# Nanobody design against an Actinomycetes tetratricopeptide repeat protein

The target is a tetratricopeptide repeat protein from Actinomycetes, possibly a single domain of it: TRSYLAYWRGQAGDAAGAAAAFEQLLTDRVRVQGEDHPDTLNTRSQLAYWRGQAGDAAGAAAAYEQLLTDQVRVQGEDHPDTLNTRSQLAYWRGQAGDAAGAAAAYEQLLPDQVRVQGEDHPHTLTTRRQLAYWREKARETPRA

The starting nanobody, numbered sequentially like the target: EVQLVESGGGLVQAGGSLRLSCVASGITRLTPYLAWYRQPPGNERDWVATIEGSETDYADSVKGRFTVSRDNAKNTLYLQMNSLEPEDTATYYCWDFFLNIWGQGTLVTVSS

Predicted starting complex, target first:
Amino acid sequence: TRSYLAYWRGQAGDAAGAAAAFEQLLTDRVRVQGEDHPDTLNTRSQLAYWRGQAGDAAGAAAAYEQLLTDQVRVQGEDHPDTLNTRSQLAYWRGQAGDAAGAAAAYEQLLPDQVRVQGEDHPHTLTTRRQLAYWREKARETPRA
Amino acid sequence: EVQLVESGGGLVQAGGSLRLSCVASGITRLTPYLAWYRQPPGNERDWVATIEGSETDYADSVKGRFTVSRDNAKNTLYLQMNSLEPEDTATYYCWDFFLNIWGQGTLVTVSS
């Protein structure tokens, strides 16, 4: 338990270290599987998440925006991973300080998730919860 | 290698209980948005429960019988399954929303 905990705290408790590890994995996946392979695209998503957790919410949002462009091209607008990236982009825009922009993005995402995945799908339910959260944050925070 | 690992499945009689666990392995750890899904034999994967920070949601078919929880110190997601029915027989998967990764699954068989 102690060695397991020490190992995972070294990896899991260090967001910058996790980002570096996913950056290295991304380089390998681009080389072995190519830029458009689903595993490569998913690794970009994972890297963006950990960079955001390391304190770069704006950089995470920018990375998800670039990923979204590529996923729309490669996988299509209605692909579950593309919809998931729209959700993560909205989340990181909010974390970067744009609560109103996050709320607007979730508001636009929700009808597409309902159409593609259904009202009771967990991603749709999550989007409803996130929309409510970011709407409330936007009321609490004066616009810059 | 990026991996989620489920454990705790097995054979149990109807009315019984099981506790499933999910841990992250490799270069990652669990994030705040986690879910359990299950795939009954010959069927599609169905949503079971979600935990998002402190918020939990459940499919109607398991509400009141199953409880999702997490232990942040152990980086472990749990599913406590009580009052099991034969219809709960399935391979159970954990899923991490932010990392979009699945585990390999753990089989739960509920006998009548």

All structures and binding outcomes here are computer predictions, not measurements.

## 1. Thr28Ser and Glu52Asp

Substituting Thr28Ser in CDR1 and Glu52Asp in CDR2 is predicted to weaken binding. In the starting design, Thr28 rests on target Phe22, while Glu52 forms a salt bridge with target Arg129 and a hydrogen bond to Gln130. The shorter aspartate may struggle to reach these partners, but the variant has no reliable pose to confirm this. The starting sequence remains the working design.

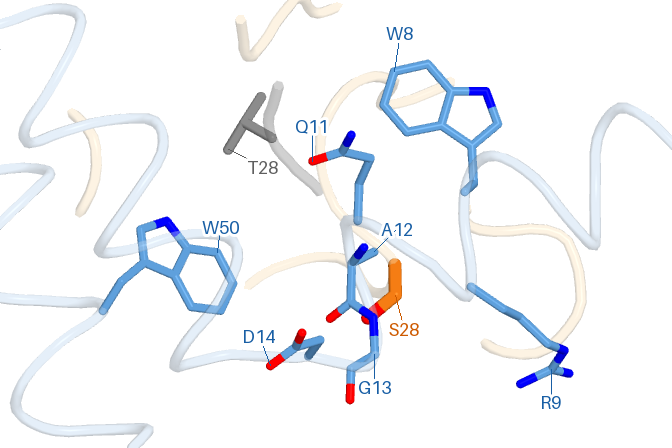
Thr28Ser overlaid on the earlier pose near target Gln11, Asp14 and Trp50, with the old side chain gray, the new one orange and target residues blue. Each close-up shows one of several predicted models, with close polar atoms joined by dashes; the text counts only contacts that most of the models share.

## 2. Thr31Ile and Pro32Phe

The predicted effect of Thr31Ile with Pro32Phe is strongly negative. Both CDR1 positions lie by target Tyr49, which Thr31 packs against and Pro32 only grazes. Two larger hydrophobic side chains might crowd the ring or reshape the loop, though the model cannot place this variant with confidence. Neither is kept.

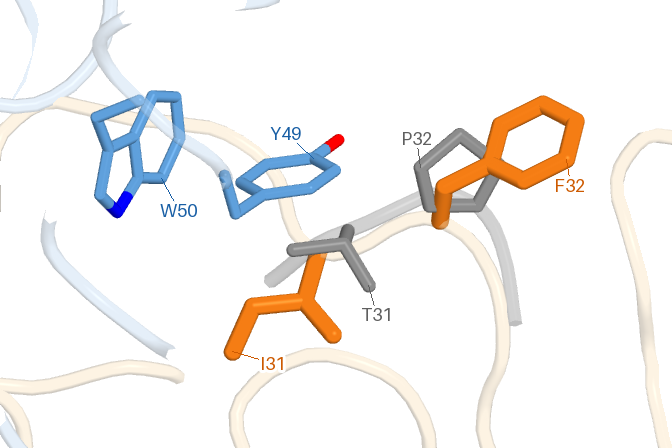
Thr31Ile and Pro32Phe overlaid on the earlier pose, beside target Tyr49 and Trp50.

## 3. Ile101Ala

Ile101Ala, in CDR3, is inferior by the score and is dropped. Ile101 only brushes target Asn42 and Gln46, and the variant has no dependable pose, so the contacts explain little. The isoleucine's bulk may help support its own loop.

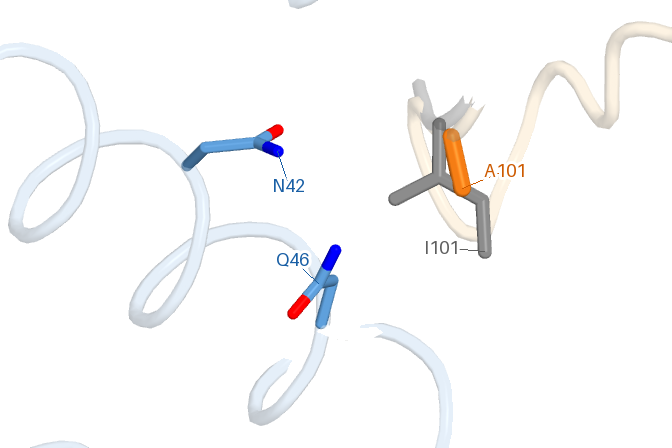
Ile101Ala overlaid on the earlier pose, near target Asn42 and Gln46.

## 4. Arg29Pro

Arg29Pro, in CDR1, leaves predicted binding about the same. The binder's arginine barely reaches target Trp50, whereas proline lies against it in a shifted pose. The closer contact brings no net benefit, and the working design keeps Arg29.

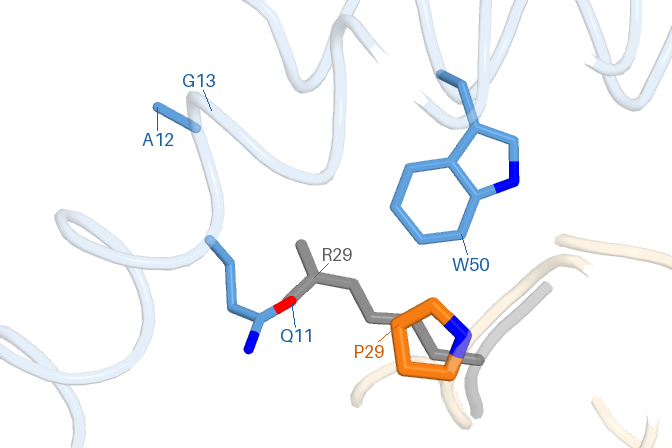
Arg29Pro with target Gln11, Ala12, Gly13 and Trp50.

## 5. Thr28Gln

With Thr28Gln, the predicted effect is neutral. Glutamine keeps the contact with target Phe22 and adds a hydrogen bond to target Gln46. However, the pose moves and binder Leu99 loses its backbone hydrogen bond to that same Gln46, so the gain and loss plausibly cancel. Thr28 stays.

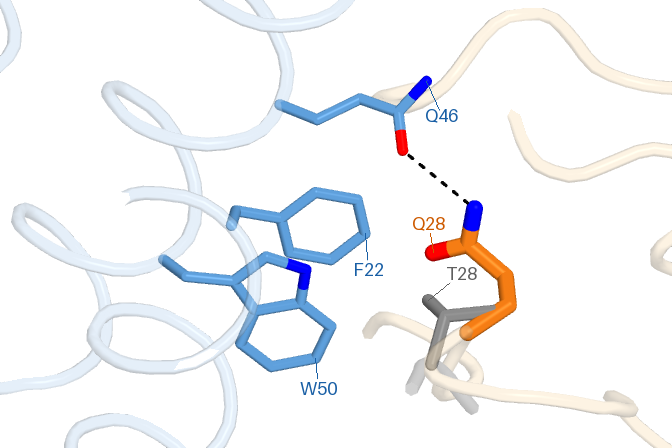
Thr28Gln with target Phe22, Gln46 and Trp50.

## 6. Ile27Met and Arg29Phe

Together, Ile27Met and Arg29Phe are predicted to diminish binding. Binder Ile27 covers a hydrophobic patch formed by target Ala21, Phe22 and Leu25, while binder Arg29 skims target Trp50. Flexible methionine may fit the patch less well than branched isoleucine, but the pose is uncertain and either substitution could be responsible. Both are discarded.

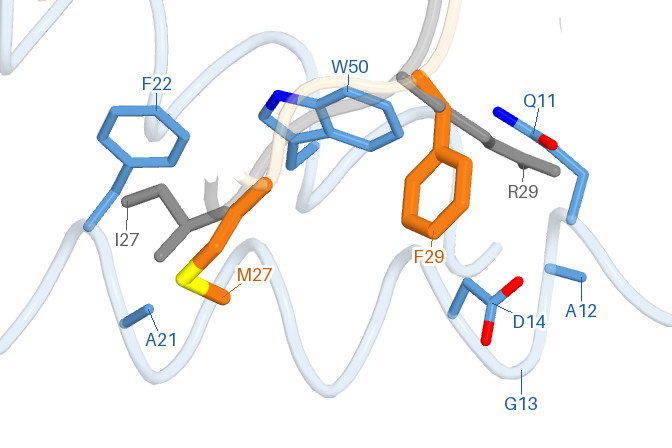
Ile27Met and Arg29Phe, with target residues including Ala21, Phe22 and Trp50.

## 7. Asp57Thr and Phe98Leu

Asp57Thr with Phe98Leu is far inferior by the score. In CDR2, Asp57 forms a salt bridge with target Arg129. In CDR3, Phe98 packs against target Tyr49, Gln88 and Tyr91, and its backbone hydrogen-bonds to Gln88. The pair removes both a charge and an aromatic ring, and either loss could matter. No credible pose emerges, and the working design is unchanged.

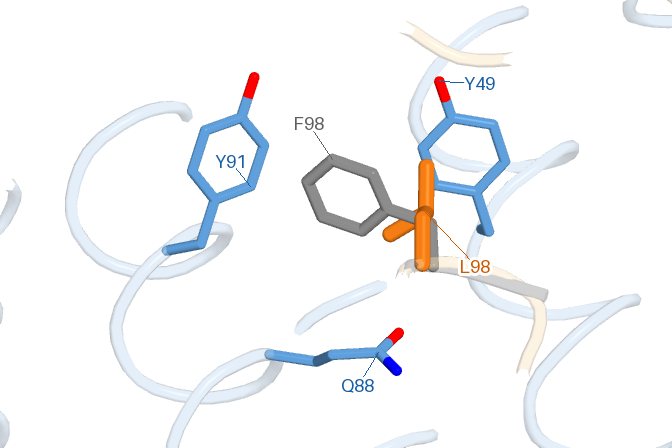
Phe98Leu overlaid on the earlier pose, among target Tyr49, Gln88 and Tyr91.

## 8. Arg29Pro and Leu30Ile

Combining Arg29Pro with Leu30Ile makes no real difference to predicted binding. Proline again settles against target Trp50, and neither leucine nor isoleucine at binder position 30 touches the target consistently. This stretch of CDR1 appears to tolerate both changes, but neither is carried forward.

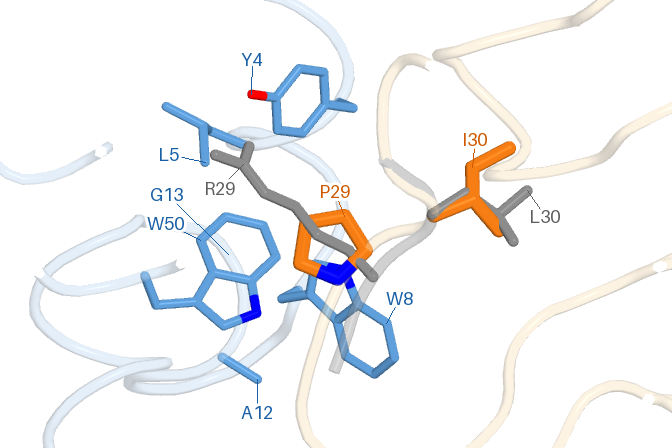
Arg29Pro and Leu30Ile, with target residues including Trp8, Ala12 and Trp50.

## 9. Thr28Ser and Phe98Trp

Thr28Ser with Phe98Trp is predicted to boost binding greatly. Trp98 keeps the packing against target Tyr49, Gln88 and Tyr91 and extends it to Trp92, though it lacks Phe98's backbone hydrogen bond. Ser28 lies against target Gln11 instead of Phe22, and binder Glu52 gains contact with target Thr126.

The larger indole ring plausibly fills this aromatic site more fully, but neither substitution is tested alone, so the gain belongs to the pair. Both enter the working design.

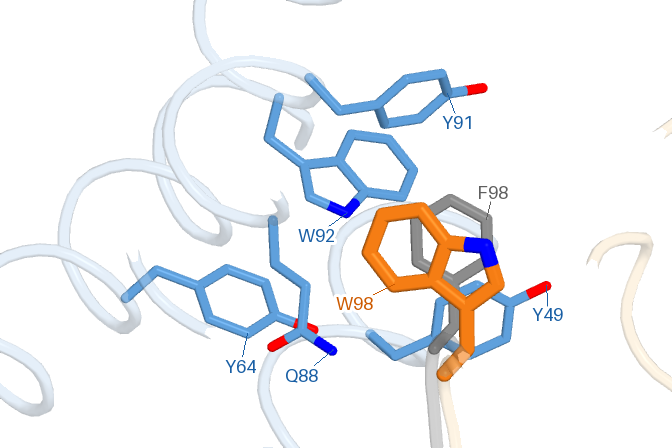
Phe98Trp among target Tyr49, Tyr64, Gln88, Tyr91 and Trp92.

## 10. Ser28Tyr and Tyr33Thr

For Ser28Tyr with Tyr33Thr, both in CDR1, the predicted effect is sharply negative. Tyr33 packs on target Thr126 and hydrogen-bonds to it, whereas the short threonine hardly reaches it. Tyr28 trades target Gln11 for Phe22.

Binder Ile27, Arg29 and Phe97 gain contacts with target Phe22, Trp50 and Thr126, respectively. Yet Phe97 loses its packing and backbone hydrogen bond with target Gln88, and Trp98 leaves target Trp92. These CDR3 losses, with that at position 33, probably outweigh the gains. The pair is not kept.

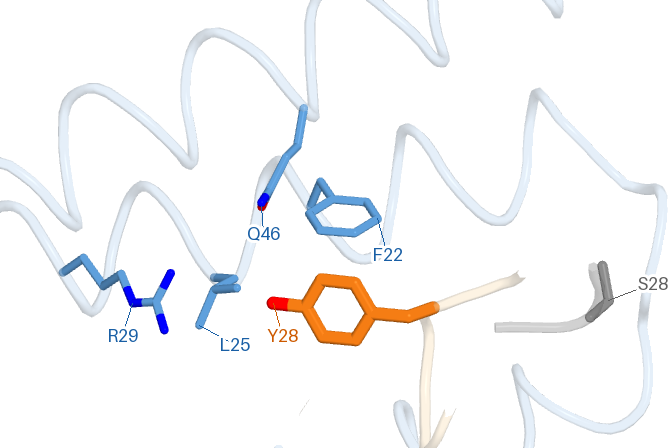
Ser28Tyr near target Phe22, Leu25, Arg29 and Gln46, with the old binder overlaid on the new pose.

## 11. Tyr33His and Glu55Leu

Tyr33His and Glu55Leu together are predicted to weaken binding substantially. Histidine is shorter than tyrosine and may not reproduce its hydrogen bond to target Thr126. Leucine removes a CDR2 negative charge that lies against target Arg129. Without a trustworthy pose, both explanations remain tentative. The working design retains Tyr33 and Glu55.

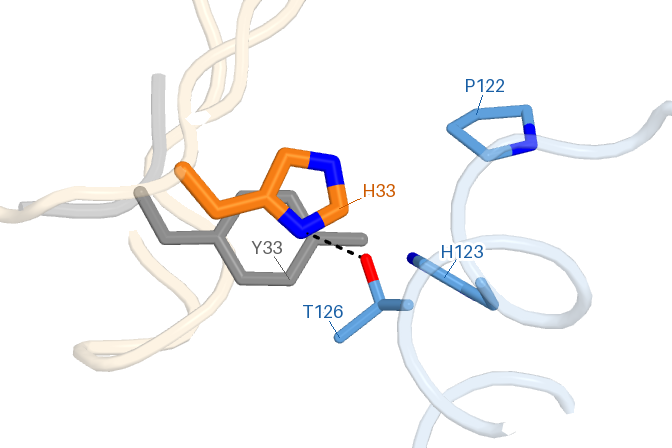
Tyr33His near target Pro122, His123 and Thr126.

## 12. Asp57Glu

Asp57Glu alone is predicted to diminish binding severely. Asp57 packs against target Leu125 and forms a salt bridge with Arg129. With glutamate, the pose shifts and the residue makes no lasting target contact. Since the charge is the same and the side chain just one methylene longer, the site seems to require a precise reach. Asp57 stays.

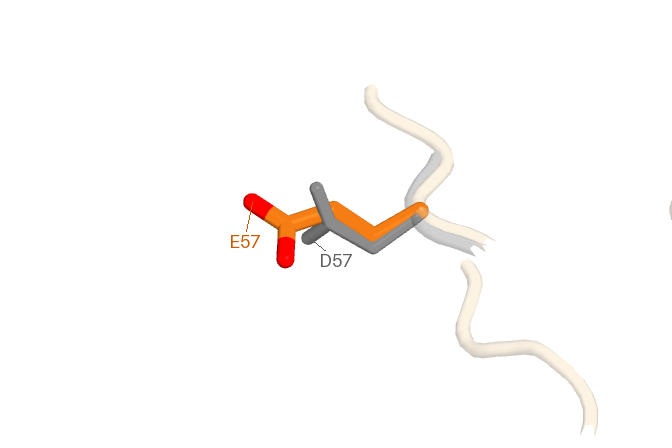
Asp57Glu with the old binder overlaid on the new pose, and no target residue close enough to draw.

## 13. Thr50Phe and Asn100Ser

By the score, Thr50Phe with Asn100Ser is much inferior. Thr50, in CDR2, only grazes target Pro122, while Asn100, in CDR3, packs against target Asn42 and hydrogen-bonds to it. Phenylalanine could be too bulky and serine too short, but the model finds no convincing pose in which to judge either. Both are left behind.

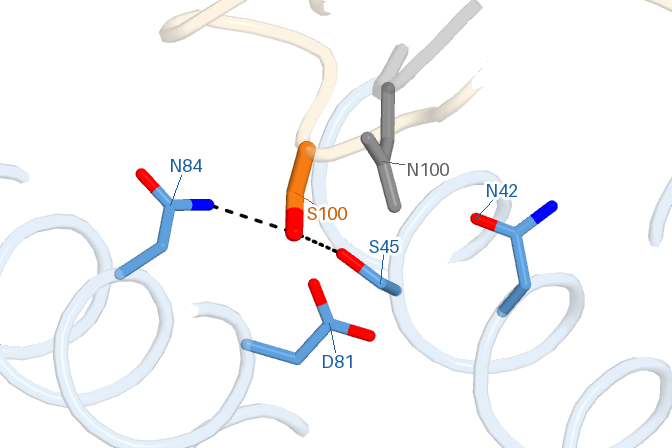
Asn100Ser near target Asn42, Ser45, Asp81 and Asn84.

## 14. Ser28Ala and Thr31Val

Ser28Ala plus Thr31Val has a large negative predicted effect. Ser28 lies against target Gln11, and Thr31 against target Tyr49. Each substitution removes a hydroxyl with little change in size, so polarity may matter in this part of CDR1. Neither residue hydrogen-bonds to the target, however, and the variant's pose is unresolved, so the contacts do not explain the drop. The working design stands.

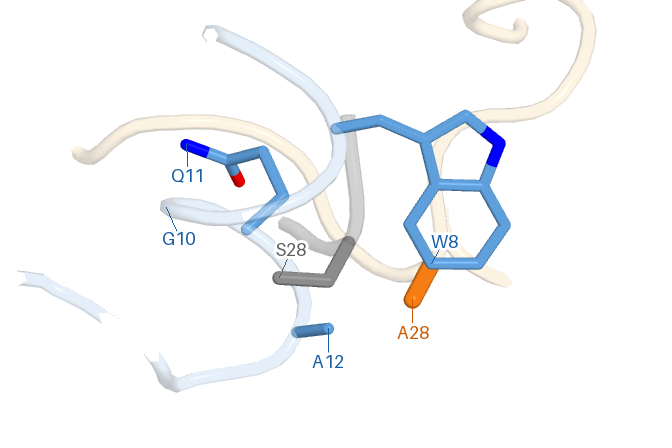
Ser28Ala near target Trp8, Gly10, Gln11 and Ala12.

## 15. Pro32Asp

Pro32Asp is predicted to strengthen binding. Like proline, aspartate barely meets target Tyr49. The gains lie elsewhere in CDR1, where Ile27 now packs on target Phe22 and Arg29 on target Trp50. Releasing proline's backbone constraint may let the loop settle better. The same two contacts appear in round 10, so they do not guarantee improvement by themselves. Asp32 joins the working design.

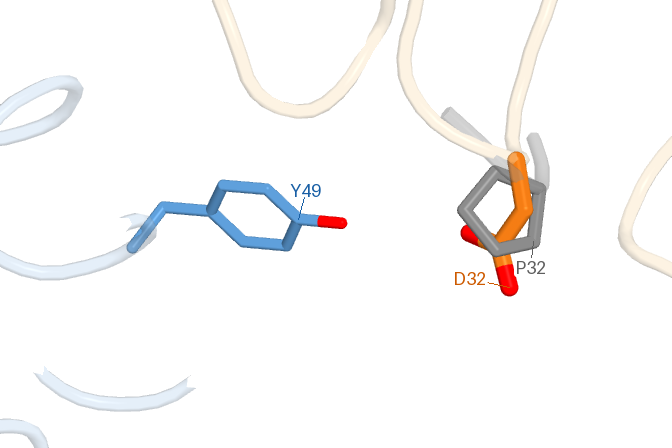
Pro32Asp beside target Tyr49.

## 16. Ser28Asp

Ser28Asp is predicted to weaken binding markedly. Ser28 now rests on target Phe22, but aspartate finds no stable contact. Binder Val2 and Ile27 also lose Phe22, and Ile27 loses target Ala21. A carboxylate is costly to strip of water and probably suits this hydrophobic patch poorly, unlike the uncharged glutamine tolerated in round 5. Ser28 is retained.

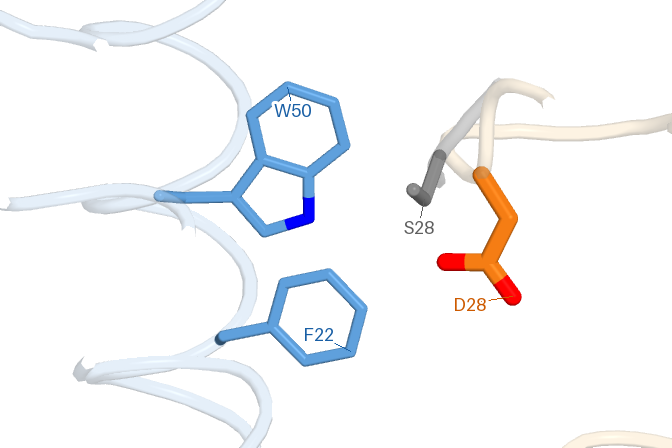
Ser28Asp near target Phe22 and Trp50.

## The final design

The best design carries Thr28Ser, Pro32Asp and Phe98Trp. It is far superior to the start by the score, and its interface is modelled with confidence.

Final sequence: EVQLVESGGGLVQAGGSLRLSCVASGISRLTDYLAWYRQPPGNERDWVATIEGSETDYADSVKGRFTVSRDNAKNTLYLQMNSLEPEDTATYYCWDFWLNIWGQGTLVTVSS

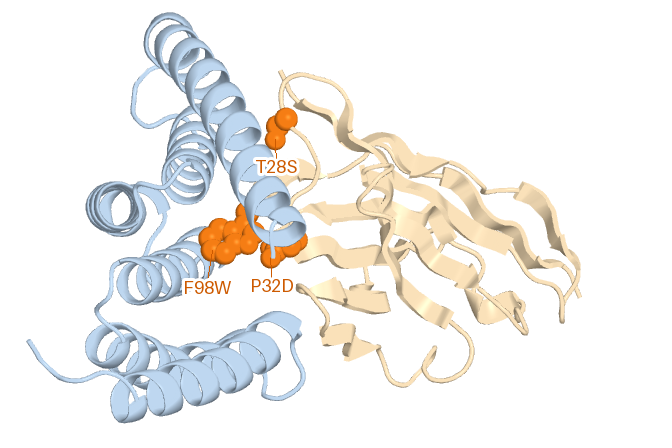
The final complex, with the target pale blue, the binder pale orange and side chains that differ from the start as orange spheres.

## What the predictions favor

In CDR3, the predictions favor a large aromatic at position 98, with tryptophan spanning target Tyr49, Gln88, Tyr91 and Trp92. Beside it, Trp95 and Phe97 cover target His123, Leu99 packs on target Gln46 and Trp50, and Asn100 hydrogen-bonds to target Asn42 and Asp81.

Around target Arg129, they favor acidic CDR2 residues: Glu52 and Asp57 form salt bridges, with Glu55 alongside. Tyr33 supplies a ring and a hydrogen bond for nearby target Thr126.

At target Phe22, they favor hydrophobic Val2 and Ile27 with a small, uncharged polar residue at 28. Elsewhere in CDR1, Thr31 meets target Tyr49, and aspartate is preferred to proline at 32. Binder Arg29 ends up in a salt bridge with target Asp14, though proline is tolerated there earlier.

The clearest substitutions to avoid, each tested alone, are Ser28Asp, Asp57Glu and Ile101Ala. Smaller side chains at 33, 98 or 100 and more hydrophobic ones at 31 also fare poorly in the predictions, but that evidence comes only from paired substitutions.